The target is a cupin domain-containing protein from the Terrabacteria group.

Target sequence: MKQVALSELADQPVSHNPAILKKVMLACGDLPVLTNFSQARFGPGQVSPGHIHTDMAEVFFTENGRGEIEVDGVIVVLTPGRCVAVSAGEWHEIRAGEEGLVLTYFGLQV

Starting binder: GIYKEKIEDEELIEYLEKADAVIVQVDTRGNLYANVFRDNKLLVEAKITEEQKEIVKKYHPDYKEQIGASG

Folding the sequences together gives this model.
Amino acid sequence: MKQVALSELADQPVSHNPAILKKVMLACGDLPVLTNFSQARFGPGQVSPGHIHTDMAEVFFTENGRGEIEVDGVIVVLTPGRCVAVSAGEWHEIRAGEEGLVLTYFGLQV
Amino acid sequence: GIYKEKIEDEELIEYLEKADAVIVQVDTRGNLYANVFRDNKLLVEAKITEEQKEIVKKYHPDYKEQIGASG
């Protein structure tokens, strides 16, 4: 068993925008196939610029705030409770609105 | 930012000279990527070799490393 609380975790920069901070709850190696289980907190208007992962799929769940995710040209509005799965090889960009955006997300090795 | 599946040493150095921050990612298959930033803007994300990681370390000894993490 492994357990953590968000309050125990240090901030780390998001890989594609270091101004966005994340907390990694579970790391690669903690569970089979799981690459990470993390929460990112976007300030108003912050963007995780478009990119592709070839080695994993990702799931993004909106905890709080508002924004959008673009996946291969398709835009989904992110509001609390929205779940979006991004397959390996799909280009995606995440854009926070004026309220900011809090995402819980994880990757699955493919 | 621009993604590059391969980058020449000279081009990598040009980006590193402009940069104020670098994150080196190690994916789950052991591949290395340099994410090179200026003013929190991604200039390039490039797949790099171990030899090129030494170039990153030379130009930005304060680089951050993220293992198994993406996003």
């Amino acid at each position: 068993m492994k357990q953590v609380a968000l309050s125990e975790l240090a901030d780390q920069p998001v890989s594609h925008n270091p101004a966005i901070l994340k907390k990694v709850m579970l790391a690669c190696g903690d569970l089979p196939v799981l690459t990470n289980f993390s929460q990112a907190r976007f300030g108003p208007g912050q963007v995780s610029p478009g990119h592709i992962h070839t080695d994993m799929a990702e799931v993004f769940f909106t905890e709080n705030g508002r924004g959008e995710i673009e996946v291969d040209g398709v835009i989904v509005v992110l509001t609390p409770g929205r779940c979006v799965a991004v397959s390996a090889g799909e280009w995606h960009e995440i854009r926070a609105g004026e309220e900011g955006l809090v995402l819980t997300y994880f990757g699955l090795q493919v | 930012g621009i993604y590059k599946e391969k980058i020449e040493d000279e081009e990598l150095i040009e980006y590193l000279e402009k940069a104020d921050a670098v994150i080196v990612q190690v994916d789950t298959r052991g591949n290395l990527y340099a994410n090179v930033f200026r003013d929190n803007k991604l200039l390039v994300e490039a797949k790099i070799t171990e030899e090129q990681k030494e170039i990153v370390k030379k130009y930005h000894p304060d680089y951050k490393e993220q293992i198994g993490a993406s996003g």

All structures and outcomes here are computed predictions, untested by experiment.

## Variant 1

Binder N35 hydrogen-bonds to the backbone of target S15. What does N35K do?

It is predicted to destabilize the complex severely, so the starting design remains the running best. The variant cannot be placed reliably on the target. Lysine is probably too long to reproduce the short amide's bond.

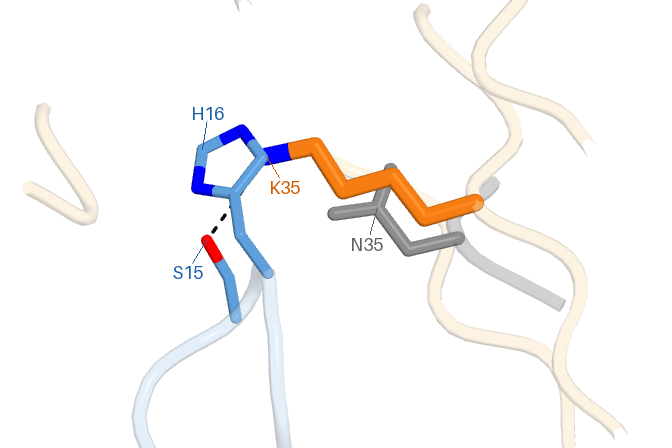
N35K near target S15 and H16, with the old side chain gray, the new one orange and target residues blue. The close-ups each come from a single predicted structure, whose polar contacts are dashed; the text goes by what most predictions agree on, which may be fewer bonds.

## Variant 2

Binder A21, on strand 2, makes no consistent target contact. How does A21F fare?

The modelled interface improves, and A21F is carried forward. F21 rests against target P13 and P18, while binder K64 loses its P13 contact. Aromatic rings pair well with prolines, which likely explains the gain.

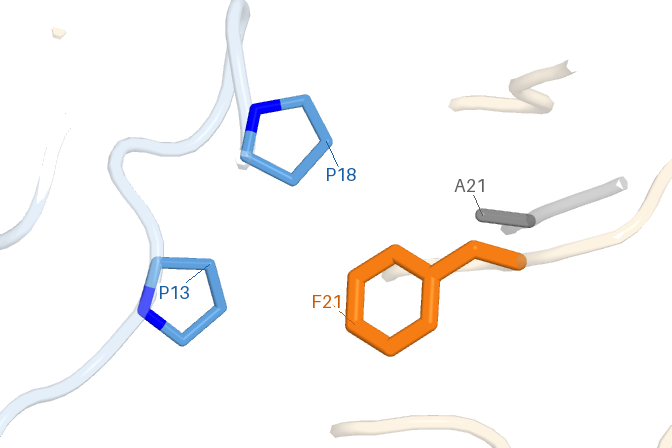
A21F beside target P13 and P18.

## Variant 3

Binder D27 lies against target D55, a like charge, and binder L42 grazes target H16. What follows from D27G/L42P?

The result is a large predicted loss, with no dependable binding arrangement. Glycine may loosen strand 2 and proline may distort strand 4, but their effects cannot be separated.

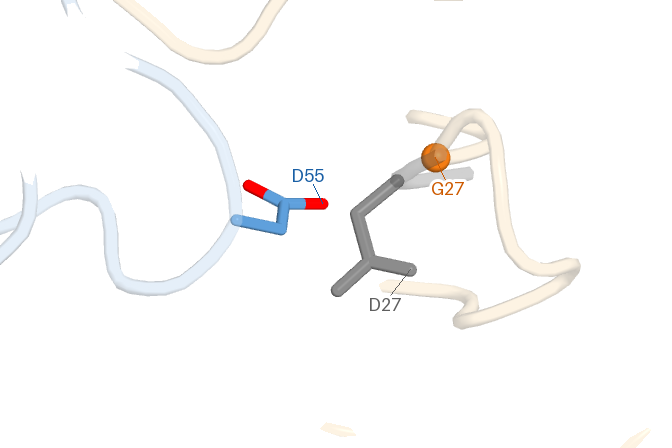
D27G beside target D55.

## Variant 4

Binder I23 sits against target P13 and S15, and binder D27 against target D55. What happens with I23S/D27R?

The pair underperforms badly in silico, leaving the binder's placement uncertain. Arginine could in principle attract D55, but its bulk or the loss of isoleucine's nonpolar surface may outweigh that.

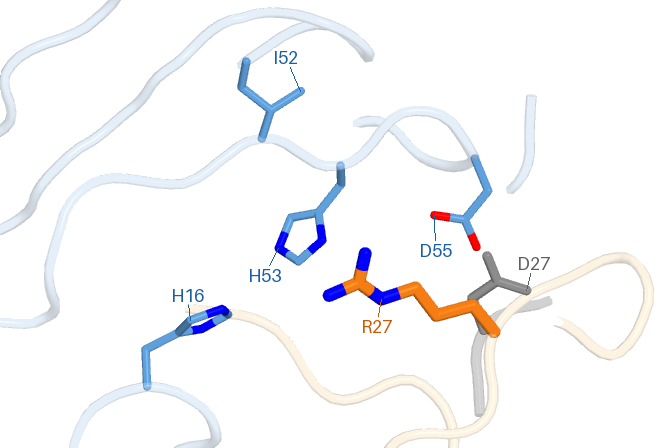
D27R near target H16, I52, H53 and D55, with the variant overlaid on the earlier design's pose.

## Variant 5

Binder R29 touches target D55 and hydrogen-bonds to the T54 backbone, while binder F37 lies on target H16 and P18. How does R29N/F37A compare?

It is predicted to be very harmful, and no convincing complex emerges. Both side chains shrink, plausibly weakening two patches at once, though neither edit can be singled out.

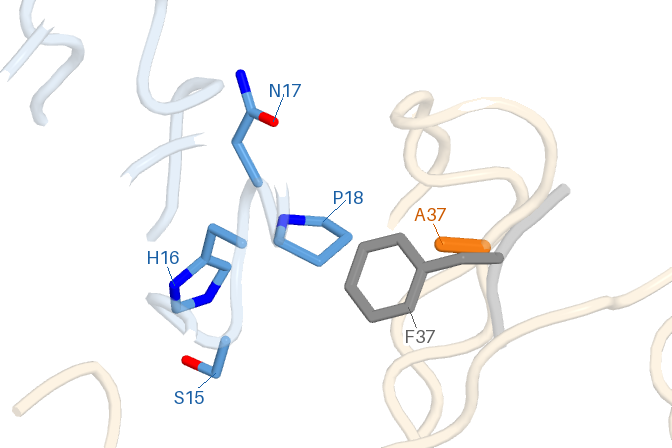
F37A near target S15, H16, N17 and P18.

## Variant 6

What does R29A do alone, at the binder loop position that contacts target T54 and D55?

The modelled interface deteriorates. A29 holds no lasting contact, and binder T28 loses touch with target T35. Arginine's reach and positive charge probably suit the area around acidic D55.

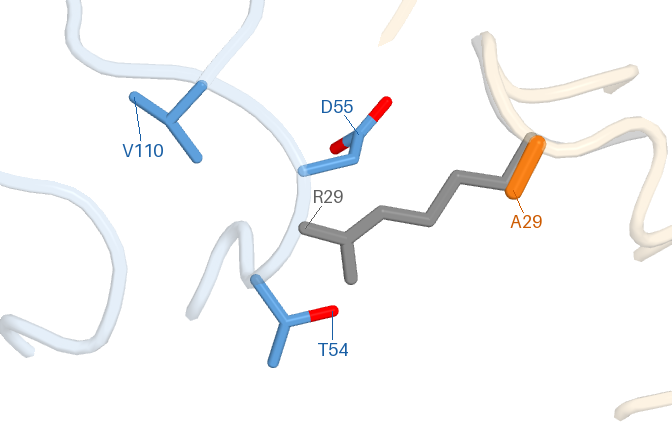
R29A near target T54, D55 and V110.

## Variant 7

Binder E45, on strand 4, touches and hydrogen-bonds to target H16. What is the effect of E45Y?

A large predicted loss follows. Y45 still touches H16, but without the hydrogen bond. Binder L42 gains contact with target P49, while binder N35 and N40 lose theirs with target S15 and P18, respectively. Glutamate's bond may help align this patch.

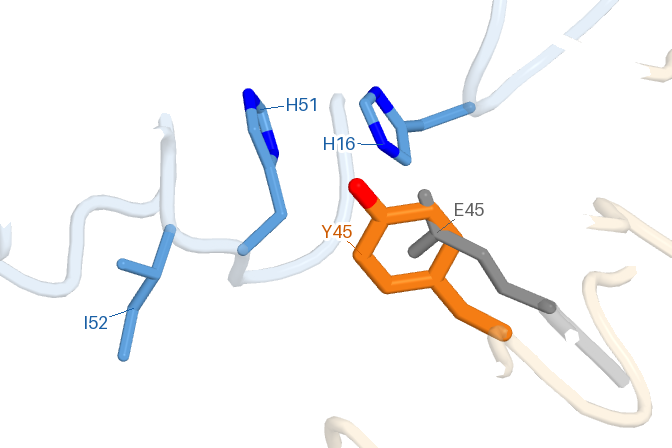
E45Y near target H16, H51 and I52.

## Variant 8

In the running best, neither loop residue E8 nor strand 5 residue K64 consistently touches the target. What comes of E8S/K64V?

The pair is predicted to be helpful and joins A21F in the running best. S8 has no steady contact, and V64 only brushes target P13, so contacts do not explain the gain. Valine's preference for strands may contribute, but neither edit is tested alone.

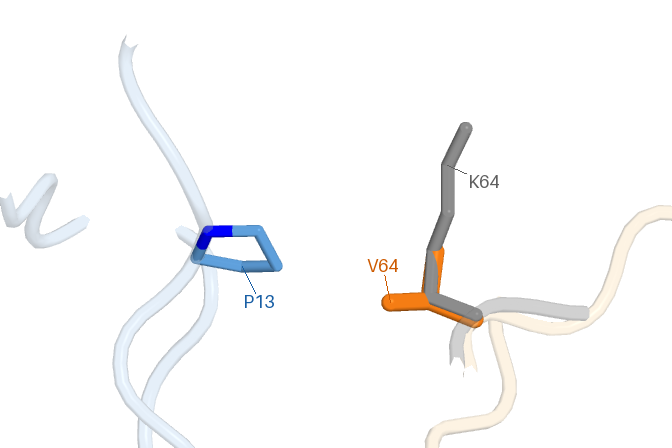
K64V beside target P13.

## Variant 9

Binder N40, in a loop, rests on target P18 and A19. How does N40L perform?

It is predicted to destabilize the complex greatly. L40 touches the same two residues, leaving the loss unexplained by contacts. Perhaps asparagine supports a loop shape that leucine adopts less easily.

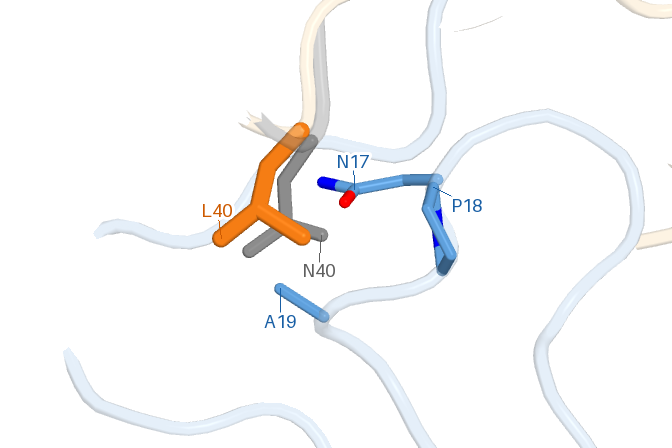
N40L near target N17, P18 and A19.

## Variant 10

The ring of binder F37 meets target H16 and P18. What happens when F37Y adds a hydroxyl?

The variant underperforms by a wide margin in silico and finds no reliable docking position. The site may lack room or a hydrogen-bond partner for the added group.

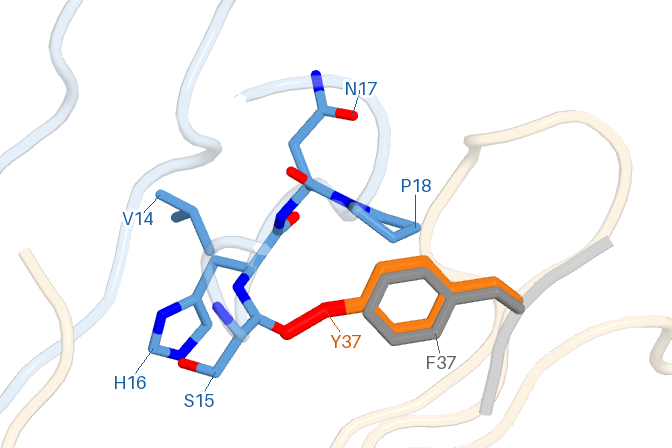
F37Y near target V14, S15, H16, N17 and P18.

## Variant 11

G71, the binder's C-terminal residue, lightly touches target V14, S15, H51, H53 and Y105. What does G71L bring?

It is predicted to stabilize the complex and is kept. L71 nestles among target V14, F42, F60, I94 and Y105, while its backbone hydrogen-bonds to target H51, E58 and H92. Binder Q66, I67 and G68 also gain contacts with target K22, C28 and N36, respectively. Leucine likely fills a hydrophobic pocket and anchors the whole tail.

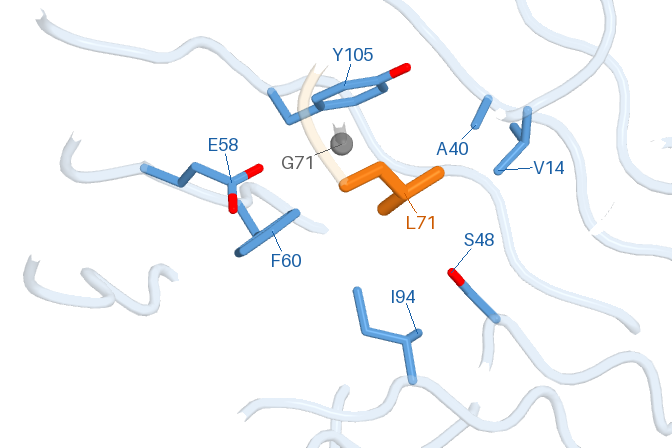
G71L among target V14, A40, S48, E58, F60, I94 and Y105.

## Variant 12

Binder Q66, on strand 5, hydrogen-bonds to the target's K22 and P13 backbone. Where does Q66S lead?

The modelled interface deteriorates sharply. S66 merely skims target S15 and K22, binder I67 leaves target C28, and binder G68 loses its bonds to target T35 and N36. Serine seems too short to bridge glutamine's partners and steady the tail.

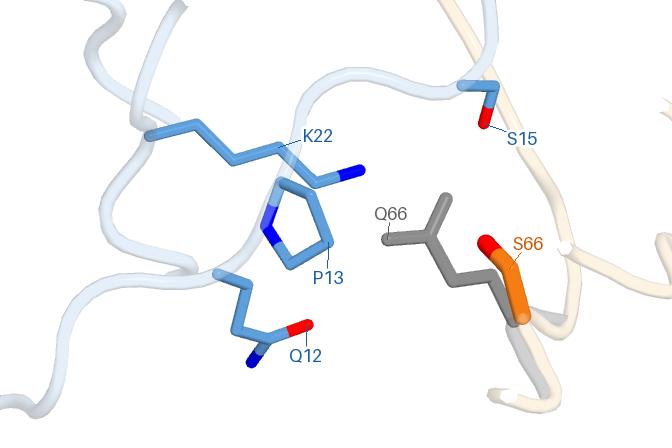
Q66S near target Q12, P13, S15 and K22.

## Variant 13

The backbone of binder G68, in a loop, hydrogen-bonds to target T35 and N36. How does G68H turn out?

It brings a large predicted loss. H68 leans on target C28 and T35 without those bonds. Binder Q25 and T28 lose packing against target S15 and T35, and binder Q66 loses its bond to target K22. Glycine's small size and flexibility probably let the backbone approach closely.

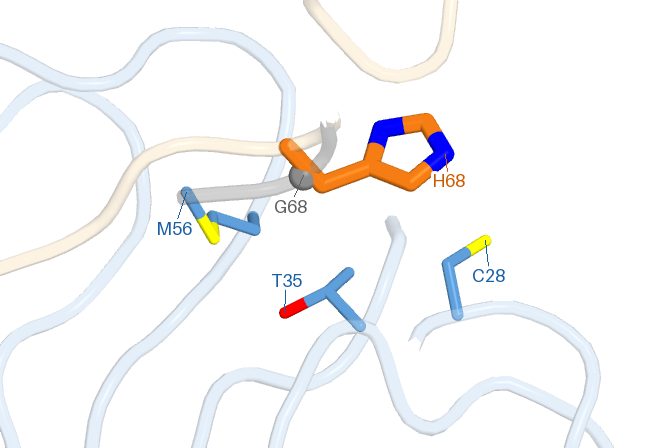
G68H near target C28, T35 and M56.

## Variant 14

Binder E45 still touches and hydrogen-bonds to target H16. What does E45Y do now that E8S/K64V and G71L are present?

It is again predicted to be harmful, though less severely. Y45 keeps the contact but not the bond, and binder Q66 loses its bond to target K22. Both results suggest that H16 favors a carboxylate partner here.

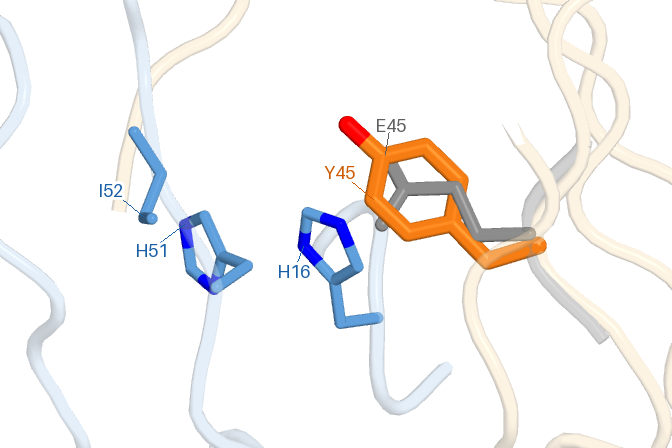
E45Y beside target H16, H51 and I52.

## Variant 15

Binder F21 covers target P13 and P18, and binder I67 meets target C28. What results from F21M/I67S?

This variant underperforms the running best in silico. M21 retains both proline contacts, while S67 only grazes target C28 and T35. Binder T28 and Q66 lose their links to target T35 and K22. Losing the ring, isoleucine's nonpolar packing or both could be responsible.

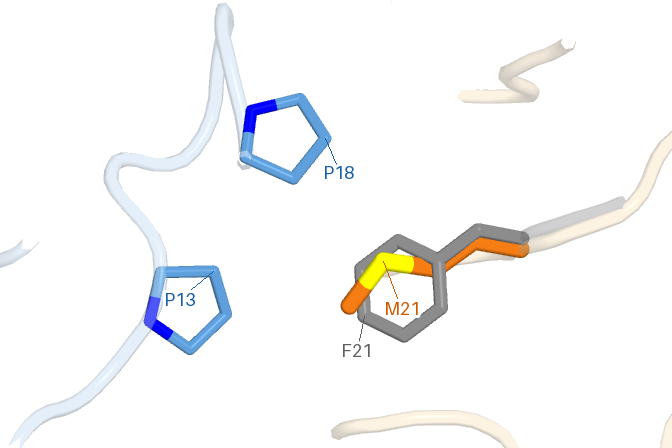
F21M beside target P13 and P18.

## Variant 16

Binder Q66 hydrogen-bonds to target P13 and K22, and binder S70 to target N36 and E58. How does Q66W/S70Q fare?

The predicted loss is large. W66 lies against target Q12, P13 and K22, Q70 makes only glancing contacts, and neither keeps the old hydrogen bonds. Binder L71 also loses its bond to target E58, and binder T28 its contact with target T35. Added bulk apparently cannot replace this polar network, though each edit's share is unknown.

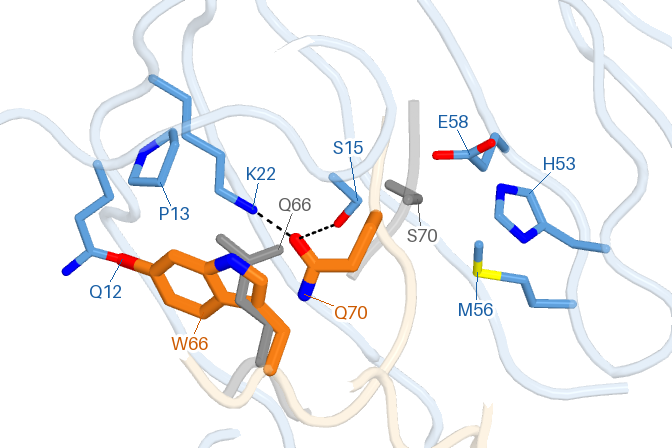
Q66W/S70Q near target Q12, P13, S15, K22, H53, M56 and E58.

## What the predictions favor

The overall best is variant 11, carrying E8S/A21F/K64V/G71L. It far outperforms the starting design in silico, and its interface is predicted with confidence.

Final binder: GIYKEKISDEELIEYLEKADFVIVQVDTRGNLYANVFRDNKLLVEAKITEEQKEIVKKYHPDYVEQIGASL

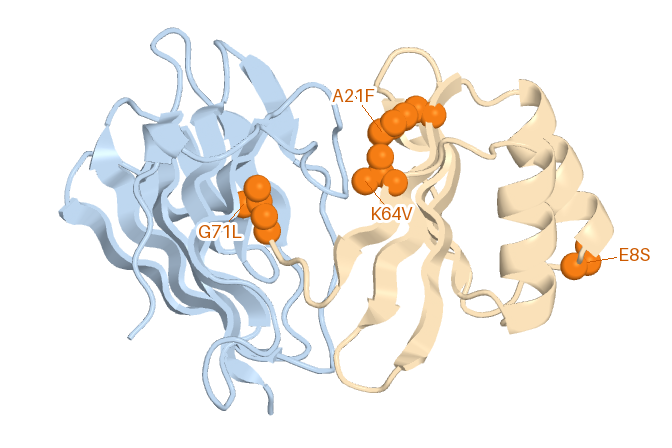
The final complex, with the target pale blue, the binder pale orange and side chains that differ from the start as orange spheres.

The predictions favor a binder with leucine at 71 to occupy the target's hydrophobic pocket. The stretch leading to it is held by a long hydrogen-bonding glutamine at 66 and a compact glycine at 68. Nonpolar I67 and small, polar S70 also make contacts, though both are changed only in paired edits.

Along target P13 to A19, the models favor phenylalanine at binder positions 21 and 37, asparagine at 35 and 40, and glutamate at 45, with binder I23 and Q25 adding contacts. Near target D55, they favor arginine at binder position 29, beside the hydrogen-bonding T28.

They argue against shortening binder R29 or Q66, adding bulk at 68, adding a hydroxyl at 37, or swapping N35 for lysine. Larger hydrophobic residues are predicted to help at the underused positions 21 and 71, but to harm when they replace polar N40 or E45, which already engage the target.